Student: What are we starting from?
Target, a cation transporter from Bacteroidota, possibly just one domain: MILQATPSEVSLDEVKSKLLDLSEIMKFHDLHVWSLDGNYNVMSVHVRLKQDYKLSEVSDLKEKIRYRLHEESIEHVTIEIGGKDGGCSYGKSKI
Starting design, a 72-residue minibinder: SFYYAYNGGGKPSKAGYLLKIRVQREVIAEHKQKIKNSTSKRDIARYRRIIRLARKNIRYLKREIKRIEAQQ

Predicted complex (target, then binder):
Amino acid sequence: MILQATPSEVSLDEVKSKLLDLSEIMKFHDLHVWSLDGNYNVMSVHVRLKQDYKLSEVSDLKEKIRYRLHEESIEHVTIEIGGKDGGCSYGKSKI
Amino acid sequence: SFYYAYNGGGKPSKAGYLLKIRVQREVIAEHKQKIKNSTSKRDIARYRRIIRLARKNIRYLKREIKRIEAQQ
Repeated sequence: MILQATPSEVSLDEVKSKLLDLSEIMKFHDLHVWSLDGNYNVMSVHVRLKQDYKLSEVSDLKEKIRYRLHEESIEHVTIEIGGKDGGCSYGKSKI
Repeated sequence: SFYYAYNGGGKPSKAGYLLKIRVQREVIAEHKQKIKNSTSKRDIARYRRIIRLARKNIRYLKREIKRIEAQQ
């Protein structure tokens, strides 16, 4: 098992706060942060929304999230989004 | 590389590893585009290094998926 710590320039408390400050977001889970070259930090997260927003509204929200997380040294984020009652789903694939 | 799990810290899963592979593929695609649009040799060298590291992560994640599948 490889034990890894959060990159030193990333404040998980600030990341969580910036996500939950967005009025569209009910909660998040499965938050993972890691670094590629020590300075390029990437993140994945599942986000549950308070409403079933339109596709254009979801697109705008993703851009807001990307911008806010970039302020916290997250260079790339992959966001899985679920609606008010729904869980997030990964894309199904056969390997 | 650095890795942290929060608020979903169950056992490793194929679905979880597939999402992480998707992250790496997105990073690769973004940096291929950055290389196409850049004239800076220093920036291009960094983008290529990031792509190499993301590909290395994909190889690792694929091995982890195969390990899980072999345990079924």

Tutor: The binder's strand pairs with the target's backbone around D30, L31 and V33. Its first helix lies across target W34, V42, H76 and T78, and its second meets the loop carrying target L36, D37 and Y40. All structures and outcomes here, whether gains, losses or ties, are computed rather than measured.

Student: What does N57->Q do, in the binder's second helix?

Tutor: Predicted binding is about the same. N57 only grazes target W34 and L36, while the longer glutamine hydrogen-bonds to W34 and rests on L36. But the pose shifts and the first helix loses contacts, perhaps cancelling the gain. The starting design remains the incumbent, our best so far.

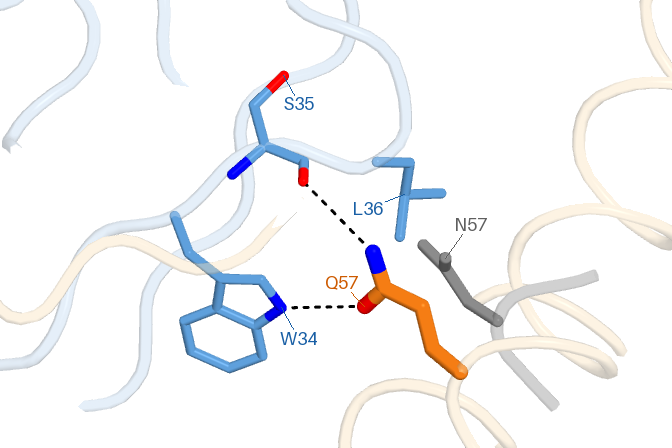
N57->Q near target W34, S35 and L36, with the old side chain gray, the new orange and target residues blue. These views use one predicted model apiece and draw its polar contacts as dashes; only those that persist from model to model count as bonds in the text.

Student: And S1->A, at the binder's tip?

Tutor: It ties in the predictions and is not kept. Serine just brushes target S35 and alanine has no steady contact, so little seems at stake.

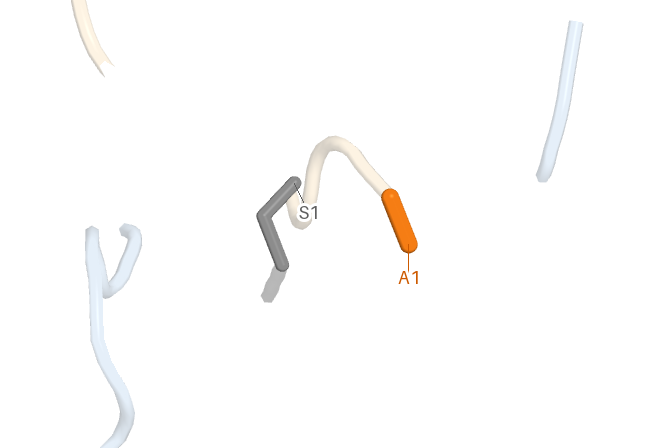
S1->A, with the old binder overlaid on the new pose.

Student: What about F2->N in the strand with L19->F in the first helix?

Tutor: That makes a poorer predicted binder. F2 covers target A5, T6 and P7, whereas asparagine keeps only T6. F19 adds target H46 and T78 to leucine's S44 and E80, but binder K20 loses target W34. Either mutation could be responsible, and both are dropped.

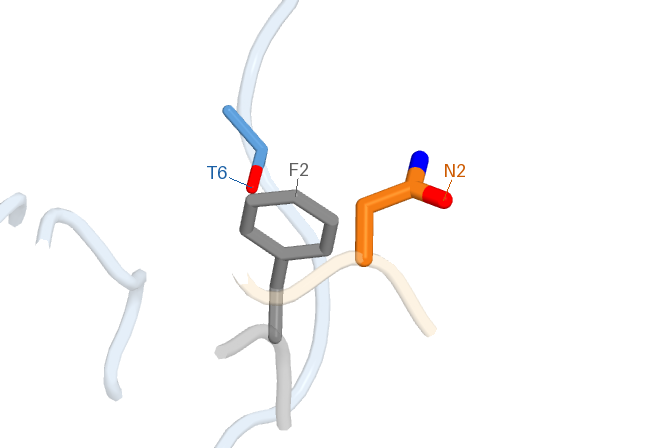
F2->N beside target T6, with the old binder overlaid on the new pose.

Student: How does I50->K fare, in the second helix?

Tutor: It is a far poorer predicted binder, and is discarded. I50 sits against target Y40; with lysine, the design has no reliable pose. Putting a charge where a branched hydrocarbon meets an aromatic ring probably undermines that patch.

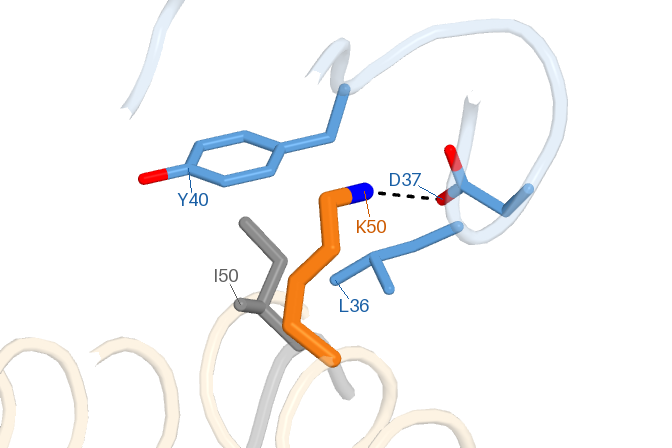
I50->K near target L36, D37 and Y40.

Student: What of K20->M and Y60->F, one in each helix?

Tutor: This is a better predicted binder, and the new incumbent. Like lysine, M20 lies on target H32 and W34, but an uncharged chain may suit those rings better. Binder P12 and L19 also gain contacts. Neither residue at 60 steadily touches the target, though the trial cannot divide the credit.

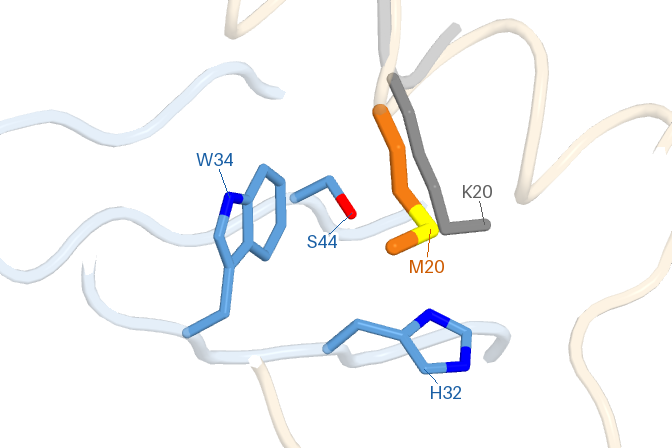
K20->M near target H32, W34 and S44.

Student: Then M20->F with E30->D, both in the first helix?

Tutor: The pair gives a poorer predicted binder, so methionine and glutamate stay. F20 reaches beyond target H32 and W34 to V42, M43 and S44, yet binder V23 and Q24 lose W34, suggesting crowding. The shorter D30 also loses glutamate's hydrogen bond to target H76. Their effects cannot be separated.

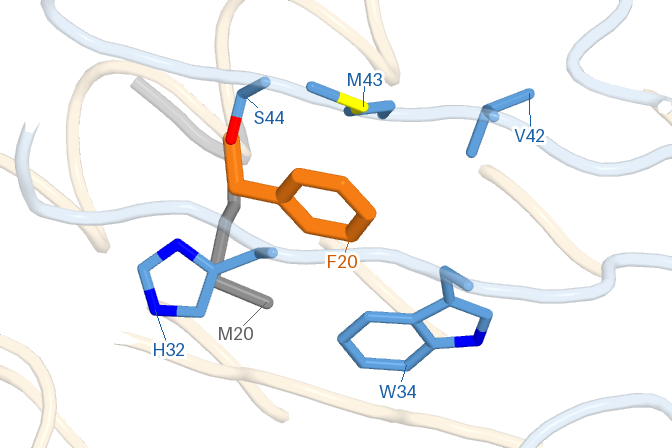
M20->F among target H32, W34, V42, M43 and S44.

Student: What happens with Y6->N in the strand and L53->A in the second helix?

Tutor: We get a better predicted binder, and both carry forward. Y6, by now against target L3 and H32, gives way to an asparagine without steady contacts. Position 53 moves from target D37 to L36, a more natural partner for hydrocarbon. Smaller side chains may let the binder settle, but the contacts offer no clear explanation.

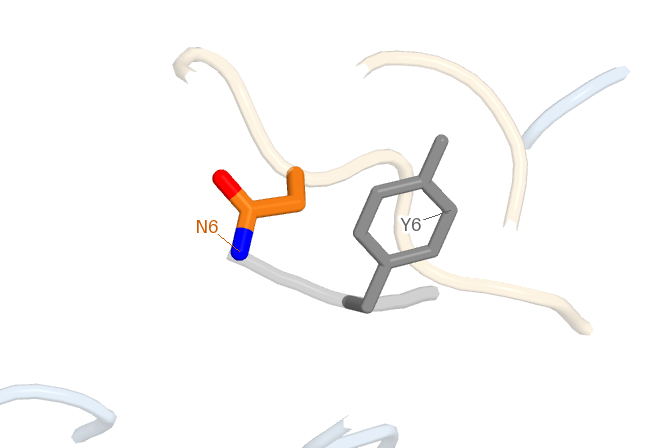
Y6->N, with the old binder overlaid on the new pose.

Student: And A5->V in the strand with R25->M in the first helix?

Tutor: The prediction hardly moves, and the incumbent stands. Valine skims target L12 where alanine had no steady partner, and position 25 stays out of contact.

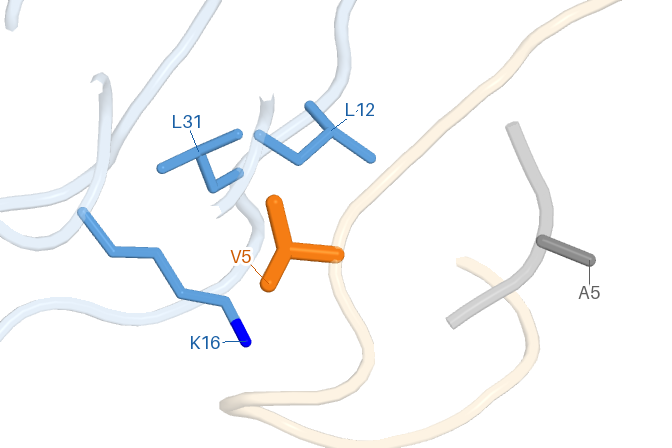
A5->V near target L12, K16 and L31, with the old binder overlaid on the new pose.

Student: What does Q24->T do, in the first helix?

Tutor: It yields a better predicted binder and becomes the incumbent. Glutamine leans on target W34, while threonine only grazes W34 and L36. Meanwhile binder Y3 gains backbone hydrogen bonds with target S35 and binder F2 reaches target L36, though other contacts go. The shorter side chain may leave room for the strand to seat differently.

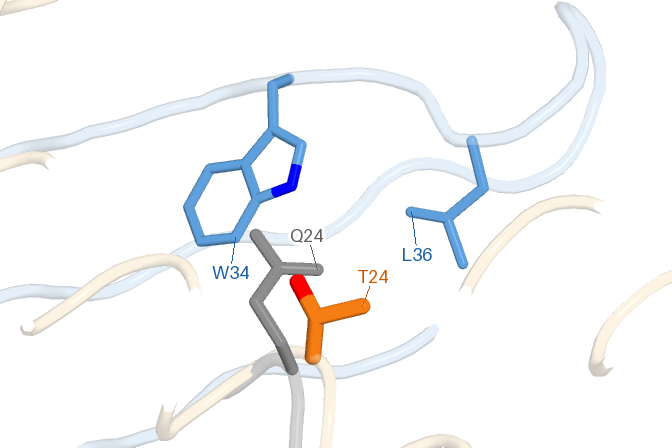
Q24->T beside target W34 and L36.

Student: How about K11->P in the loop and K62->I in the second helix?

Tutor: Predicted binding is level, so neither is kept. Proline preserves lysine's contact with target Q4, which apparently needs no charge. Position 62 has no steady partner either way, and binder N57 loses a hydrogen bond to target W34.

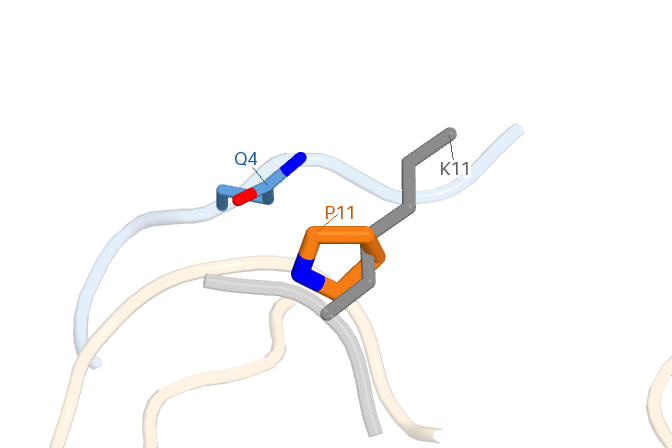
K11->P beside target Q4.

Student: And F2->V, in the strand?

Tutor: The result is a comparable predicted binder, and F2 stays. Valine trades packing on target M1 and L36 for I2 and W34 while keeping the backbone hydrogen bonds to M1 and L3. The ring itself seems dispensable.

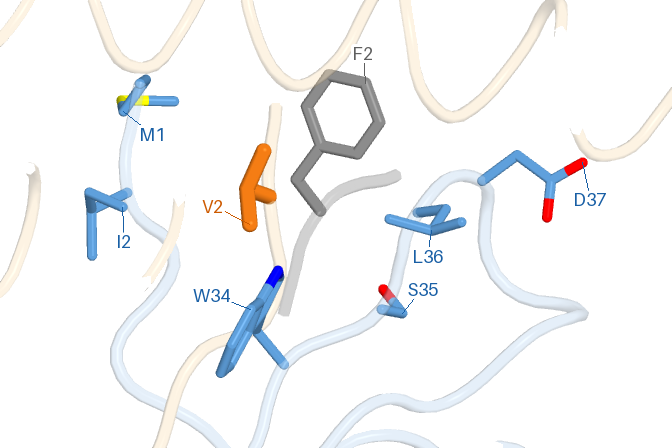
F2->V among target M1, I2, W34, S35, L36 and D37.

Student: What about K11->R with T24->S?

Tutor: Together they make a poorer predicted binder and are set aside. Arginine loses lysine's contact with target Q4, while serine, lacking threonine's methyl, brushes target W34 but no longer L36. Binder Y3 also loses its backbone pairing with target S35. The strand may be less well seated, through either mutation.

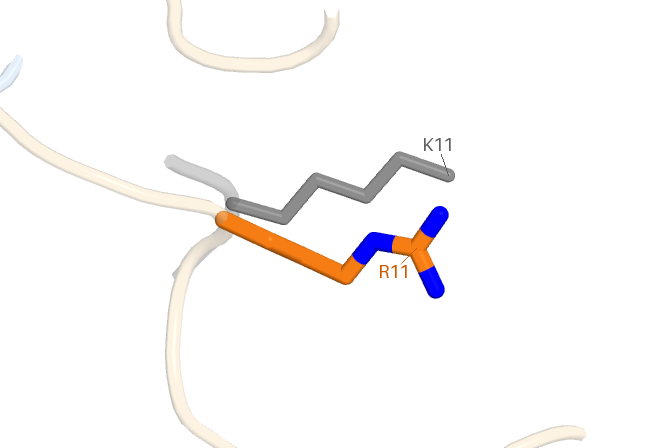
K11->R, with the old binder overlaid on the new pose.

Student: What does K11->Y do?

Tutor: It leaves predicted binding about unchanged and is not adopted. Tyrosine keeps target Q4 and adds I2, but binder N57 loses its hydrogen bond to target W34, possibly offsetting that.

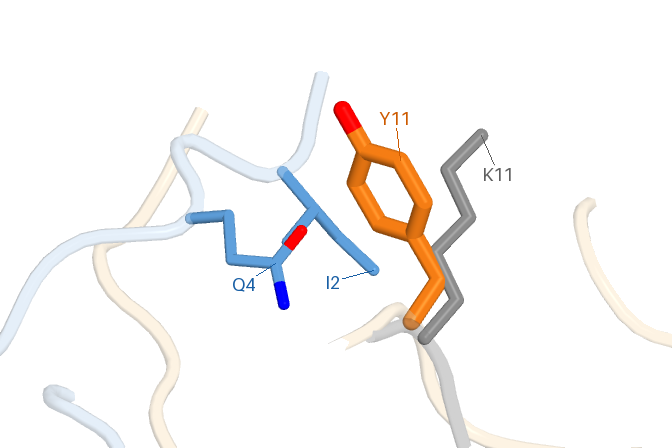
K11->Y beside target I2 and Q4.

Student: And K11->P with R22->E in the first helix?

Tutor: These draw with the incumbent in the predictions, so it stays. Proline again touches target Q4. Glutamate replaces arginine's like-charge encounter with target K92 by a salt bridge. That sounds favorable, but water can weaken such pairs, perhaps explaining the lack of gain.

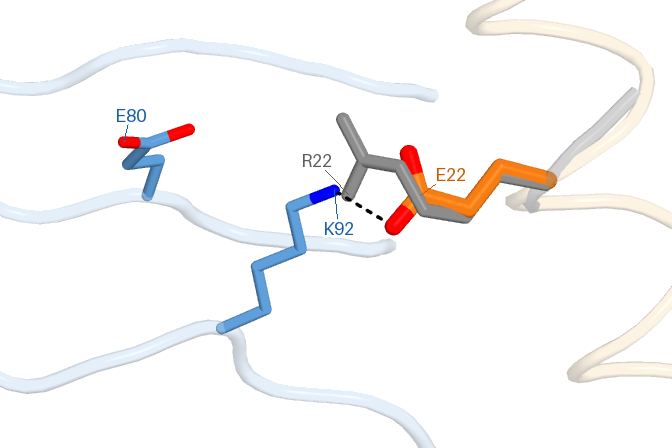
R22->E near target E80 and K92.

Student: What of E30->Y and R49->A, one in each helix?

Tutor: The design is neither a better nor a poorer predicted binder, and is not kept. The hydrogen bond from E30 to target H76 and the salt bridge from R49 to target D37 both vanish, and neither replacement finds a steady partner. Those polar links appear expendable.

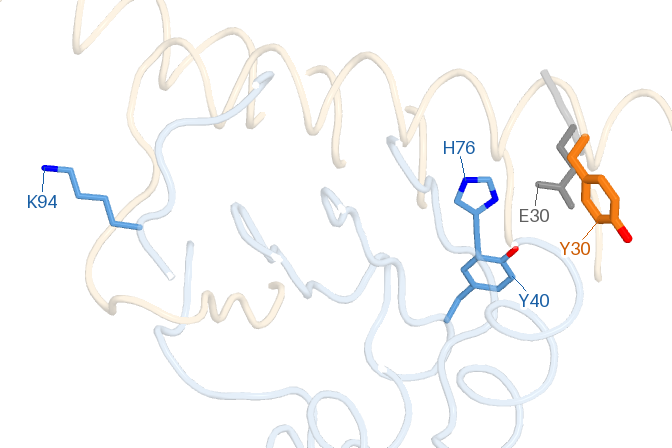
E30->Y near target Y40, H76 and K94.

Student: How does M20->I fare?

Tutor: Predicted binding is similar, and methionine stays. Both rest on target W34, suggesting that either moderately sized hydrophobic side chain serves.

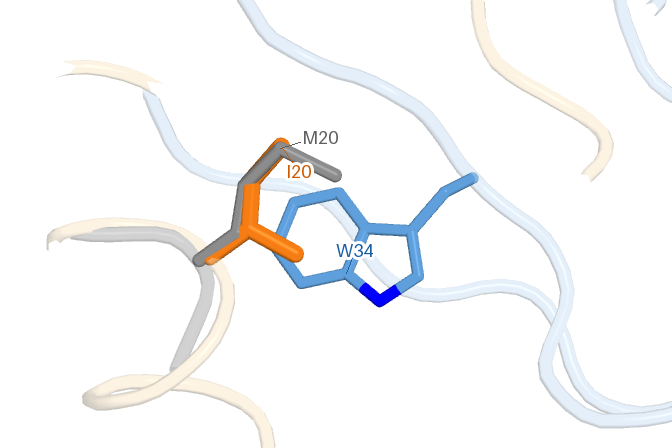
M20->I beside target W34.

Student: Which design comes out best overall?

Tutor: The one carrying Y6->N, K20->M, Q24->T, L53->A and Y60->F. It is a far better predicted binder than the start, with a confidently modelled interface.
Its sequence: SFYYANNGGGKPSKAGYLLMIRVTREVIAEHKQKIKNSTSKRDIARYRRIIRAARKNIRFLKREIKRIEAQQ

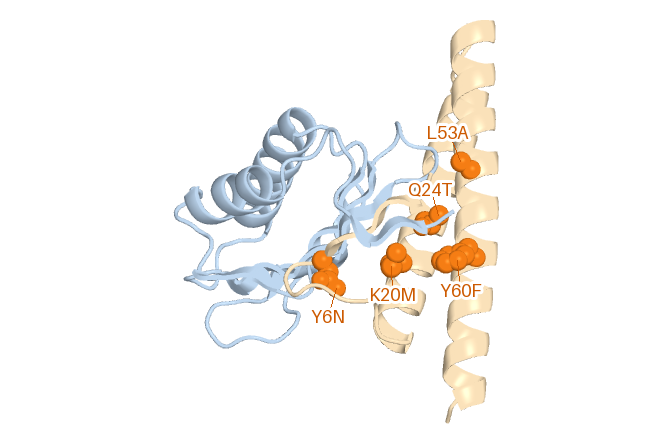
The final complex, target pale blue and binder pale orange, with side chains that differ from the start as orange spheres.

Student: So what does this target want from a binder?

Tutor: The predictions favor a strand whose backbone pairs with target M1, L3, A5, L31, V33 and S35, through binder positions 2 to 5 and 7. They favor hydrophobic cover for the target's rings: methionine or isoleucine at 20 and V23 on W34, with V27 and I50 on Y40. Binder E26 and N57 hydrogen-bond to target H76, T78 and W34, though the N57 bond can go at little cost.

Near target W34 and L36, compact side chains are favored: threonine at 24 and, tested only alongside N6, alanine at 53. Above all, avoid lysine at 50. Be wary of N2, R11, F19, F20, S24 and D30 in the binder, each seen only in a losing pair. Extra contacts or salt bridges do not by themselves make a better predicted binder.